User: How does an antibody grip a patch where a run of acidic side chains, on and around a loop, lies beside a strand with nonpolar ones? The target is a bacterial virulence factor domain-containing protein, possibly just one domain of it.

Target: MATYKILYWQEVPSQIRAEDGEDEITLPMPPKFMERIDQLATQRGLHGSDDYLAQWRWSDEEEREGSAQEVAEAVKAELESNCP

Starting antibody Fv: VH: DVQLQESGPSLVKPSQTLSLTCSVTGDSITKRKWSWIRKFPGNRLEYMGYVSKDGDTDYNPSLKSRISITRDTSKNQYYLDLNSVTTEDTATYYCANRKLRYWGQGTLVTVSA VL: DIVLTQSPATLSVTPGNSVSLSCRASQSVYLNLHWYQQKSHESPRLLIKFANELMSGIPSRFSGSGSGTDFTLSINSVETEDFGMYFCQQSYDSPFTFGGGTKLEIK

Advisor: It has to make up for the water stripped from those carboxylates while also fitting the strand. I mark heavy and light chain residues with H: and L:, leave target residues unprefixed, and number each chain sequentially. Every structure and every change in binding here is a computer's estimate, not a measurement.

In the starting design, H:K33 and H:R98 form salt bridges with D23, and H:K99 with E19. The light chain lies along the strand from E24 to P28, with L:K49 pairing with E24 and L:E53 with nearby R17. Each trial is made on the template, the best design so far, and compared with it.

User: What happens with H:K33V/H:K99H?

Advisor: It is a large predicted loss. H:K33 in CDR-H1 pairs with D23, while H:K99 in CDR-H3 pairs with E19 and lies against E22, D23 and E24. Valine is uncharged and histidine mostly so, which probably leaves the acidic loop short of partners. The variant has no reliable pose, so its own contacts are unknown.

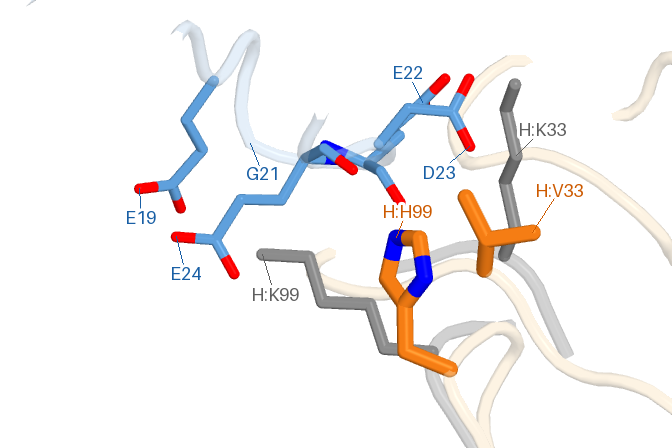
H:K33V/H:K99H is laid onto the template's pose near E19 and G21 to E24, with old side chains gray, new ones orange and target residues blue. Each close-up shows one of several predicted models, with close polar atoms joined by dashes; some don't hold up in repeat predictions, and the text doesn't count them.

User: And H:R98K/L:K49F?

Advisor: This scores below the template in silico. H:R98 in CDR-H3 pairs with D23, and the framework residue L:K49 with E24. Lysine keeps the charge but changes the reach, and phenylalanine cannot form a salt bridge. Either could matter, and the new geometry is uncertain.

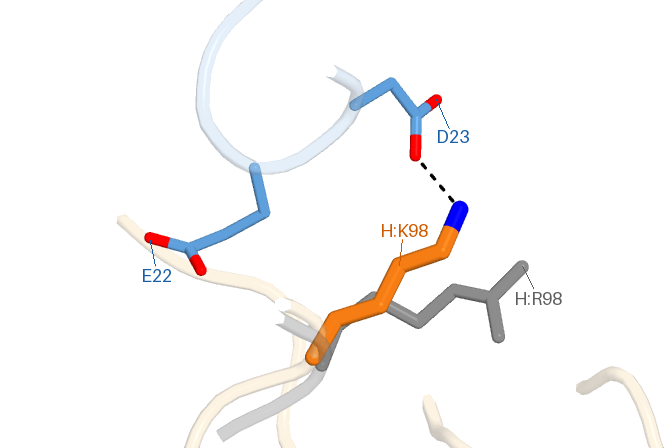
H:R98K is shown beside E22 and D23.

User: What does H:K53N/H:K99T do?

Advisor: It is expected to hurt. H:K53 in CDR-H2 has no steady contact at this stage, so I suspect H:K99T more: threonine is too short and neutral to replace the bridge to E19. With no dependable pose, that remains an inference.

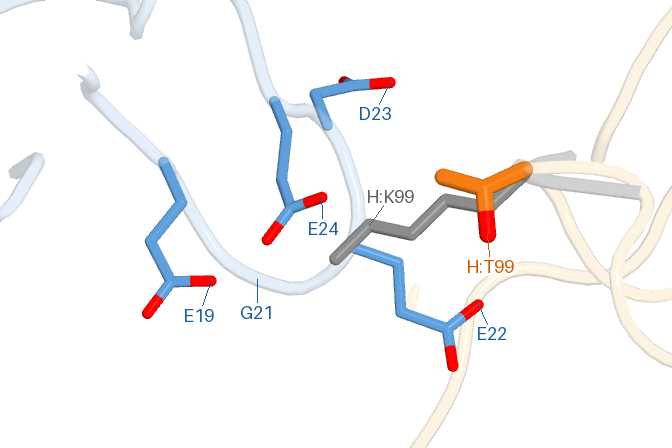
H:K99T is shown with E19 and G21 to E24.

User: How about L:N32H/L:E53S?

Advisor: That underperforms badly in silico. L:N32 in CDR-L1 hydrogen bonds to the backbone of T26, and L:E53 in CDR-L2 pairs with R17. A histidine ring may not suit the backbone bond, and serine gives up the charge pair. Where the variant sits is unresolved.

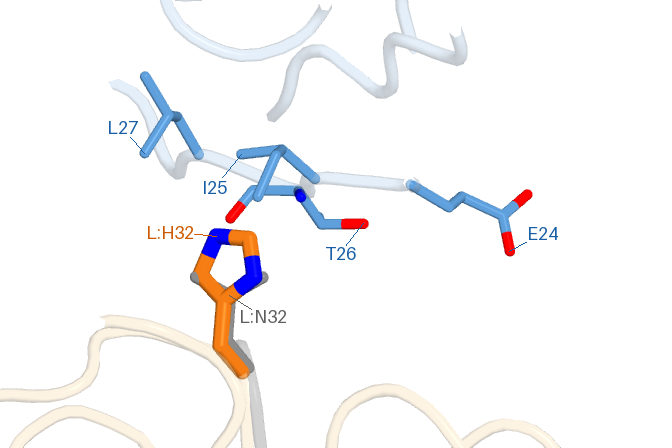
L:N32H is laid onto the template's pose beside E24 to L27.

User: What comes of L:L31F/L:S91T?

Advisor: It is predicted to destabilize the complex considerably. L:L31 in CDR-L1 rests against T26, whereas L:S91 in CDR-L3 has no consistent target contact. A phenyl ring might crowd T26, or threonine might disturb its own loop, but no trustworthy pose separates these ideas.

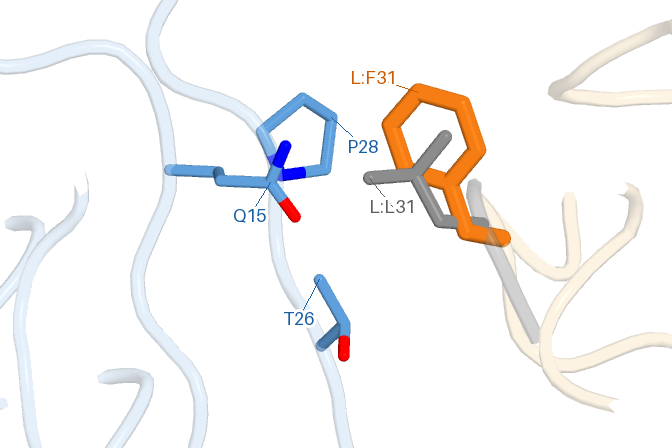
L:L31F is shown with Q15, T26 and P28.

User: And L:Y30F/L:L31V?

Advisor: This is a large predicted gain, and it becomes the template. In CDR-L1, L:Y30 lies against L27 and P28, and L:F30 extends that contact to Q15 and T26. L:V31 touches T26 as leucine does. Elsewhere, L:F50 picks up R17, while the bridge from L:K49 to E24 drops out. Shedding a hydroxyl and shortening its neighbor may let the ring settle closer to the strand, though neither substitution can be credited alone.

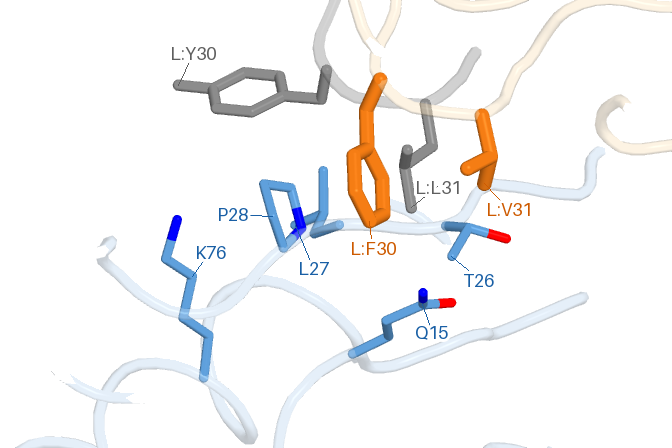
L:Y30F/L:L31V is shown with Q15, T26, L27, P28 and K76.

User: What about H:N97K/L:F30L?

Advisor: It scores far below the new template in silico. H:N97 in CDR-H3 hydrogen bonds to E22 and lies against it, and lysine may be too long there despite its complementary charge. Leucine lacks the flat face that L:F30 presents to the strand. Neither guess has a firm pose behind it.

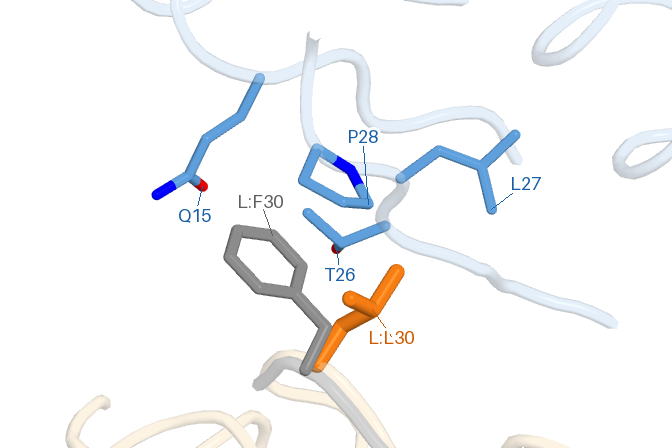
L:F30L is laid onto the template's pose near Q15 and T26 to P28.

User: How does H:K53N/L:F50S fare?

Advisor: A large loss is predicted. H:K53 only grazes D20, while L:F50 in CDR-L2 covers R17, E24 and T26. Serine would leave much of that surface bare, which seems the likelier cause, although the variant cannot be placed reliably.

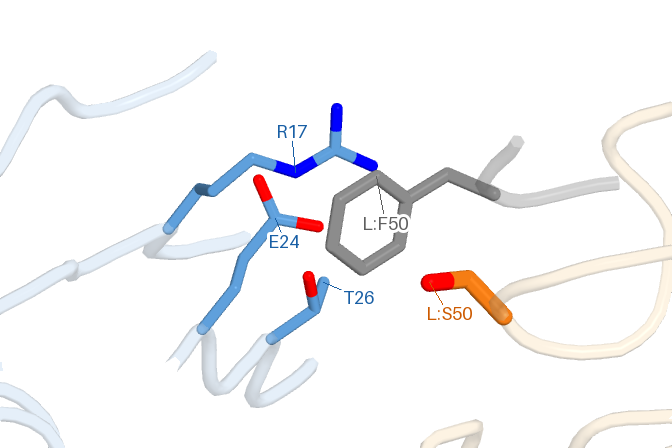
L:F50S is shown with R17, E24 and T26.

User: And L:N32R/L:E53V?

Advisor: This is expected to hurt a great deal. Arginine is much longer than the asparagine that bonds to the T26 backbone, and valine offers R17 no countercharge. The pose is uncertain, and since these two positions again change together, their effects stay entangled.

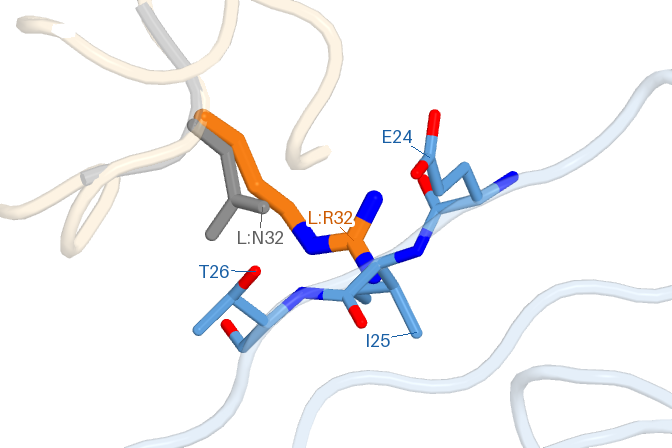
L:N32R is laid onto the template's pose beside E24, I25 and T26.

User: What is the result of H:K33D/L:F30Y?

Advisor: The pair underperforms by a wide margin in silico. H:K33 lies against E22 and pairs with D23, so aspartate would probably turn attraction into repulsion. Tyrosine also restores a hydroxyl to the ring against the strand. No clear pose emerges to show either effect.

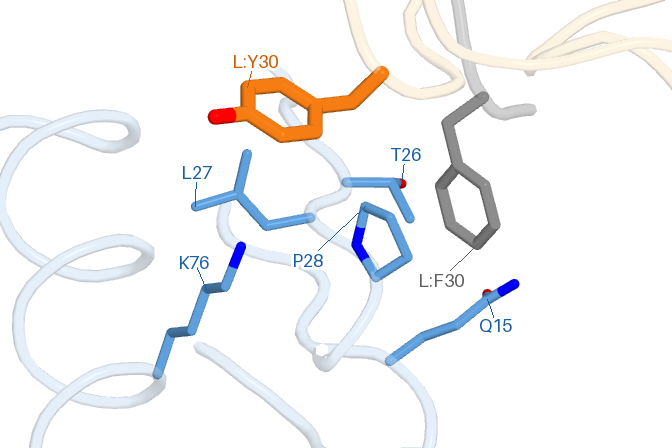
L:F30Y is shown with Q15, T26, L27, P28 and K76.

User: What about H:N97R/L:N32Q?

Advisor: It is predicted to destabilize the complex greatly. Both asparagines make hydrogen bonds, H:N97 to E22 and L:N32 to the T26 backbone. Glutamine keeps the amide but adds a carbon, and arginine is longer still. Both may overshoot their partners, though the new contacts are undetermined.

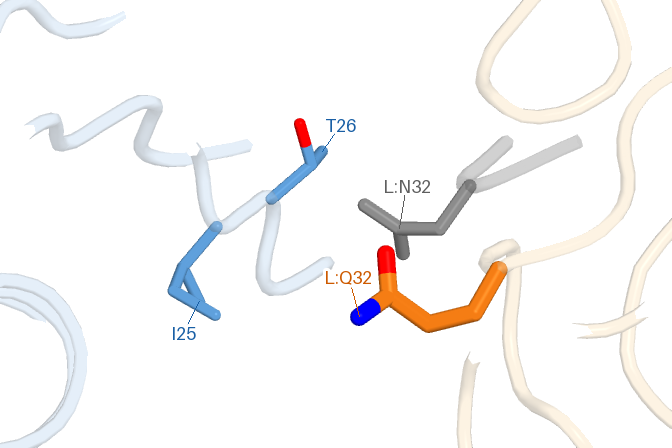
L:N32Q is shown beside I25 and T26.

User: And L:F30Y/L:F50Q?

Advisor: That scores well below the template in silico, with no settled pose. Tyrosine makes the ring near L27 and P28 more polar, and glutamine replaces the ring over R17, E24 and T26 with a flexible amide. The light chain plausibly loses close packing.

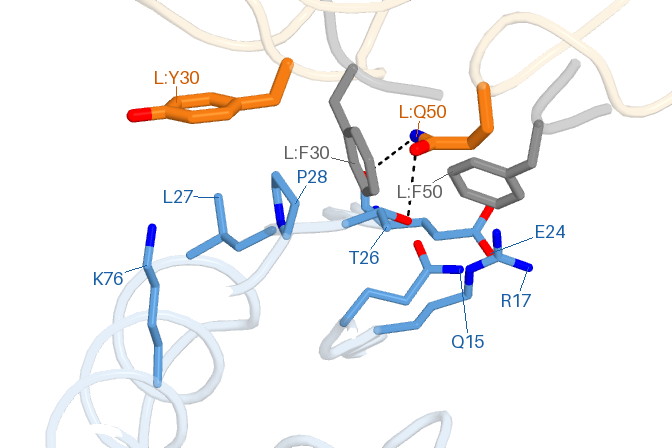
L:F30Y/L:F50Q is shown with Q15, R17, E24, T26 to P28 and K76.

User: How does H:K33E/L:F30W compare?

Advisor: It brings a large predicted loss and cannot be positioned with confidence. Glutamate puts a negative charge where lysine pairs with D23. Tryptophan may be too bulky for the spot L:F30 fills, but the charge reversal could explain the result by itself.

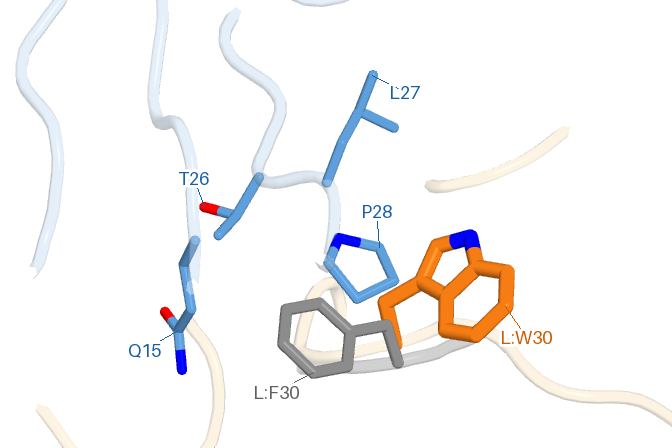
L:F30W is laid onto the template's pose near Q15 and T26 to P28.

User: What happens with L:F30H/L:F50E?

Advisor: This is expected to hurt severely. Histidine is a more polar partner for L27 and P28 than phenylalanine. Glutamate might pair with R17, but it would also sit near E24 and give up the ring's packing. The model offers no convincing pose to check this against.

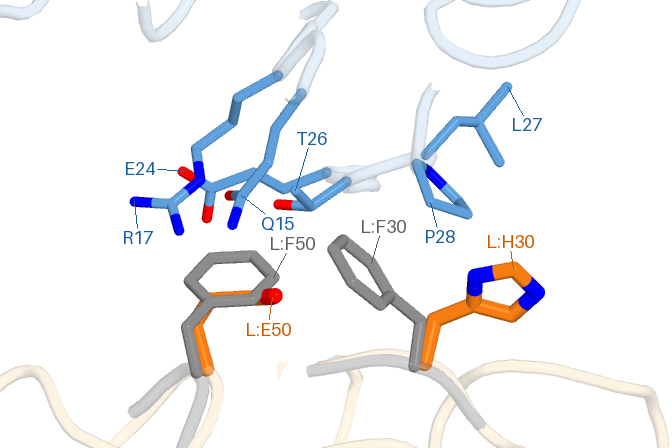
L:F30H/L:F50E is laid onto the template's pose near Q15, R17, E24 and T26 to P28.

User: And L:F50W/L:Y92M?

Advisor: It outperforms the template in silico and takes its place. L:W50 keeps the contacts with R17, E24 and T26 and adds I25. L:N32 now also packs against T26, and L:K49 regains its bridge to E24. In CDR-L3, L:M92 only brushes I25 and L27, as tyrosine does. The broader indole ring is the more apparent explanation, but it is not tested alone.

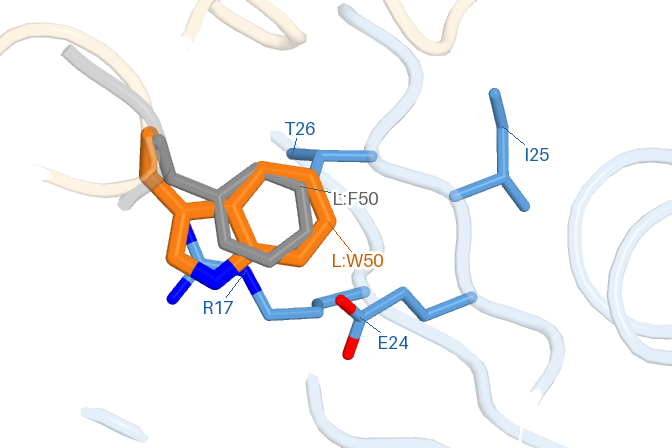
L:F50W is shown with R17, E24, I25 and T26.

User: What does H:K99Y/L:V31Y give?

Advisor: It gives a large predicted loss. In this template, H:K99 pairs with both E19 and E24 and hydrogen bonds to the G21 backbone, a network tyrosine is unlikely to reproduce. The other tyrosine may crowd T26, where L:V31 sits. The variant's own arrangement is unclear.

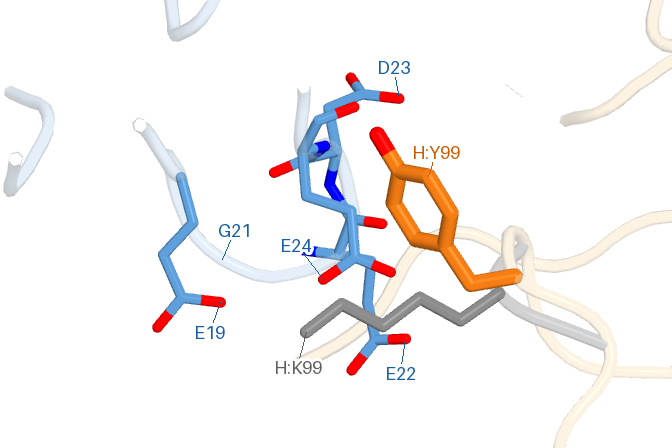
H:K99Y is laid onto the template's pose near E19 and G21 to E24.

User: How about H:R98N/L:S94T?

Advisor: This is predicted to stabilize the complex substantially, and it becomes the template. H:N98 hydrogen bonds to D23 in place of the arginine's salt bridge, while L:94 in CDR-L3 has no steady contact before or after. H:K53 now lies against E22 and forms a backbone hydrogen bond with it, H:R32 shifts from E22 to G21, and H:K99 loses its bond to G21. A compact amide may let the loop seat better while H:K33 still supplies charge to D23, but an indirect contribution from L:T94 is possible.

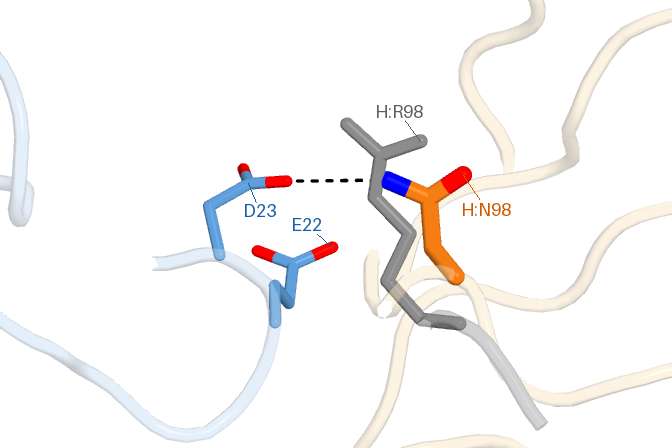
H:R98N is shown beside E22 and D23.

User: And L:N32G/L:M92Y?

Advisor: It underperforms sharply in silico, without a credible pose. Glycine removes the side chain that packs against T26 and bonds to its backbone. L:M92 makes only glancing contact with I25 and L27, and earlier templates accommodate tyrosine there, so the missing asparagine is the likelier cause.

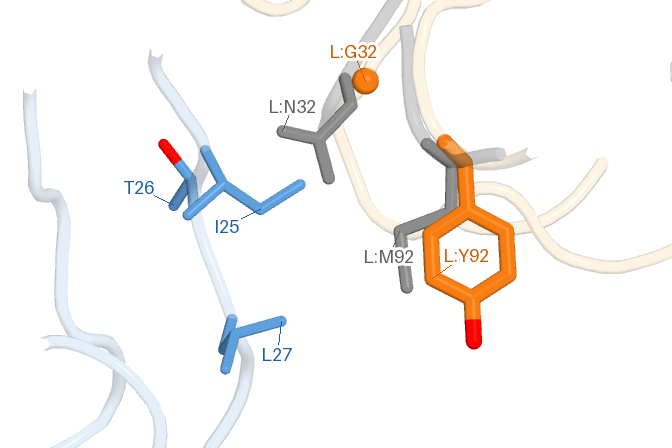
L:N32G/L:M92Y is laid onto the template's pose near I25, T26 and L27.

User: Which design comes out best overall?

Advisor: It is the one carrying H:R98N/L:Y30F/L:L31V/L:F50W/L:Y92M/L:S94T. It scores far above the start in silico, and its interface is modelled with confidence.

Final Fv: VH: DVQLQESGPSLVKPSQTLSLTCSVTGDSITKRKWSWIRKFPGNRLEYMGYVSKDGDTDYNPSLKSRISITRDTSKNQYYLDLNSVTTEDTATYYCANNKLRYWGQGTLVTVSA VL: DIVLTQSPATLSVTPGNSVSLSCRASQSVFVNLHWYQQKSHESPRLLIKWANELMSGIPSRFSGSGSGTDFTLSINSVETEDFGMYFCQQSMDTPFTFGGGTKLEIK

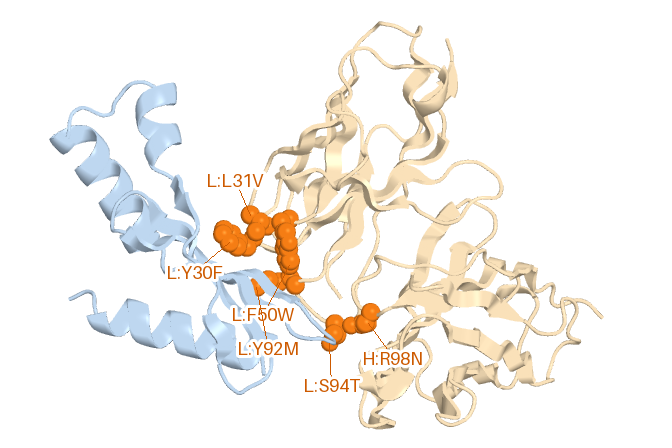
The final complex is shown with the target pale blue, the binder pale orange and the side chains that differ from the start as orange spheres.

User: So what does this target want from a binder?

Advisor: At the acidic loop, the predictions favor lysines at H:33 and H:99, paired with D23 and E19, and a short neutral amide at H:98. H:R32 and H:K53 add contacts with G21 and E22. Along the strand, they favor phenylalanine at L:30 over L27 and P28, a compact valine at L:31, asparagine at L:32 for the T26 backbone, and tryptophan at L:50 across R17 and E24 to T26. L:K49 and L:E53 supply countercharges for E24 and R17.

They disfavor acidic or neutral replacements for H:K33 and H:K99, long basic side chains at H:97, large rings at L:31, nonaromatic polar residues at L:50, and every tested departure from L:F30 or L:N32. Because all substitutions come in pairs, these preferences are inferred, but together they suggest that well-placed charge and close packing count for more than simply adding positive residues.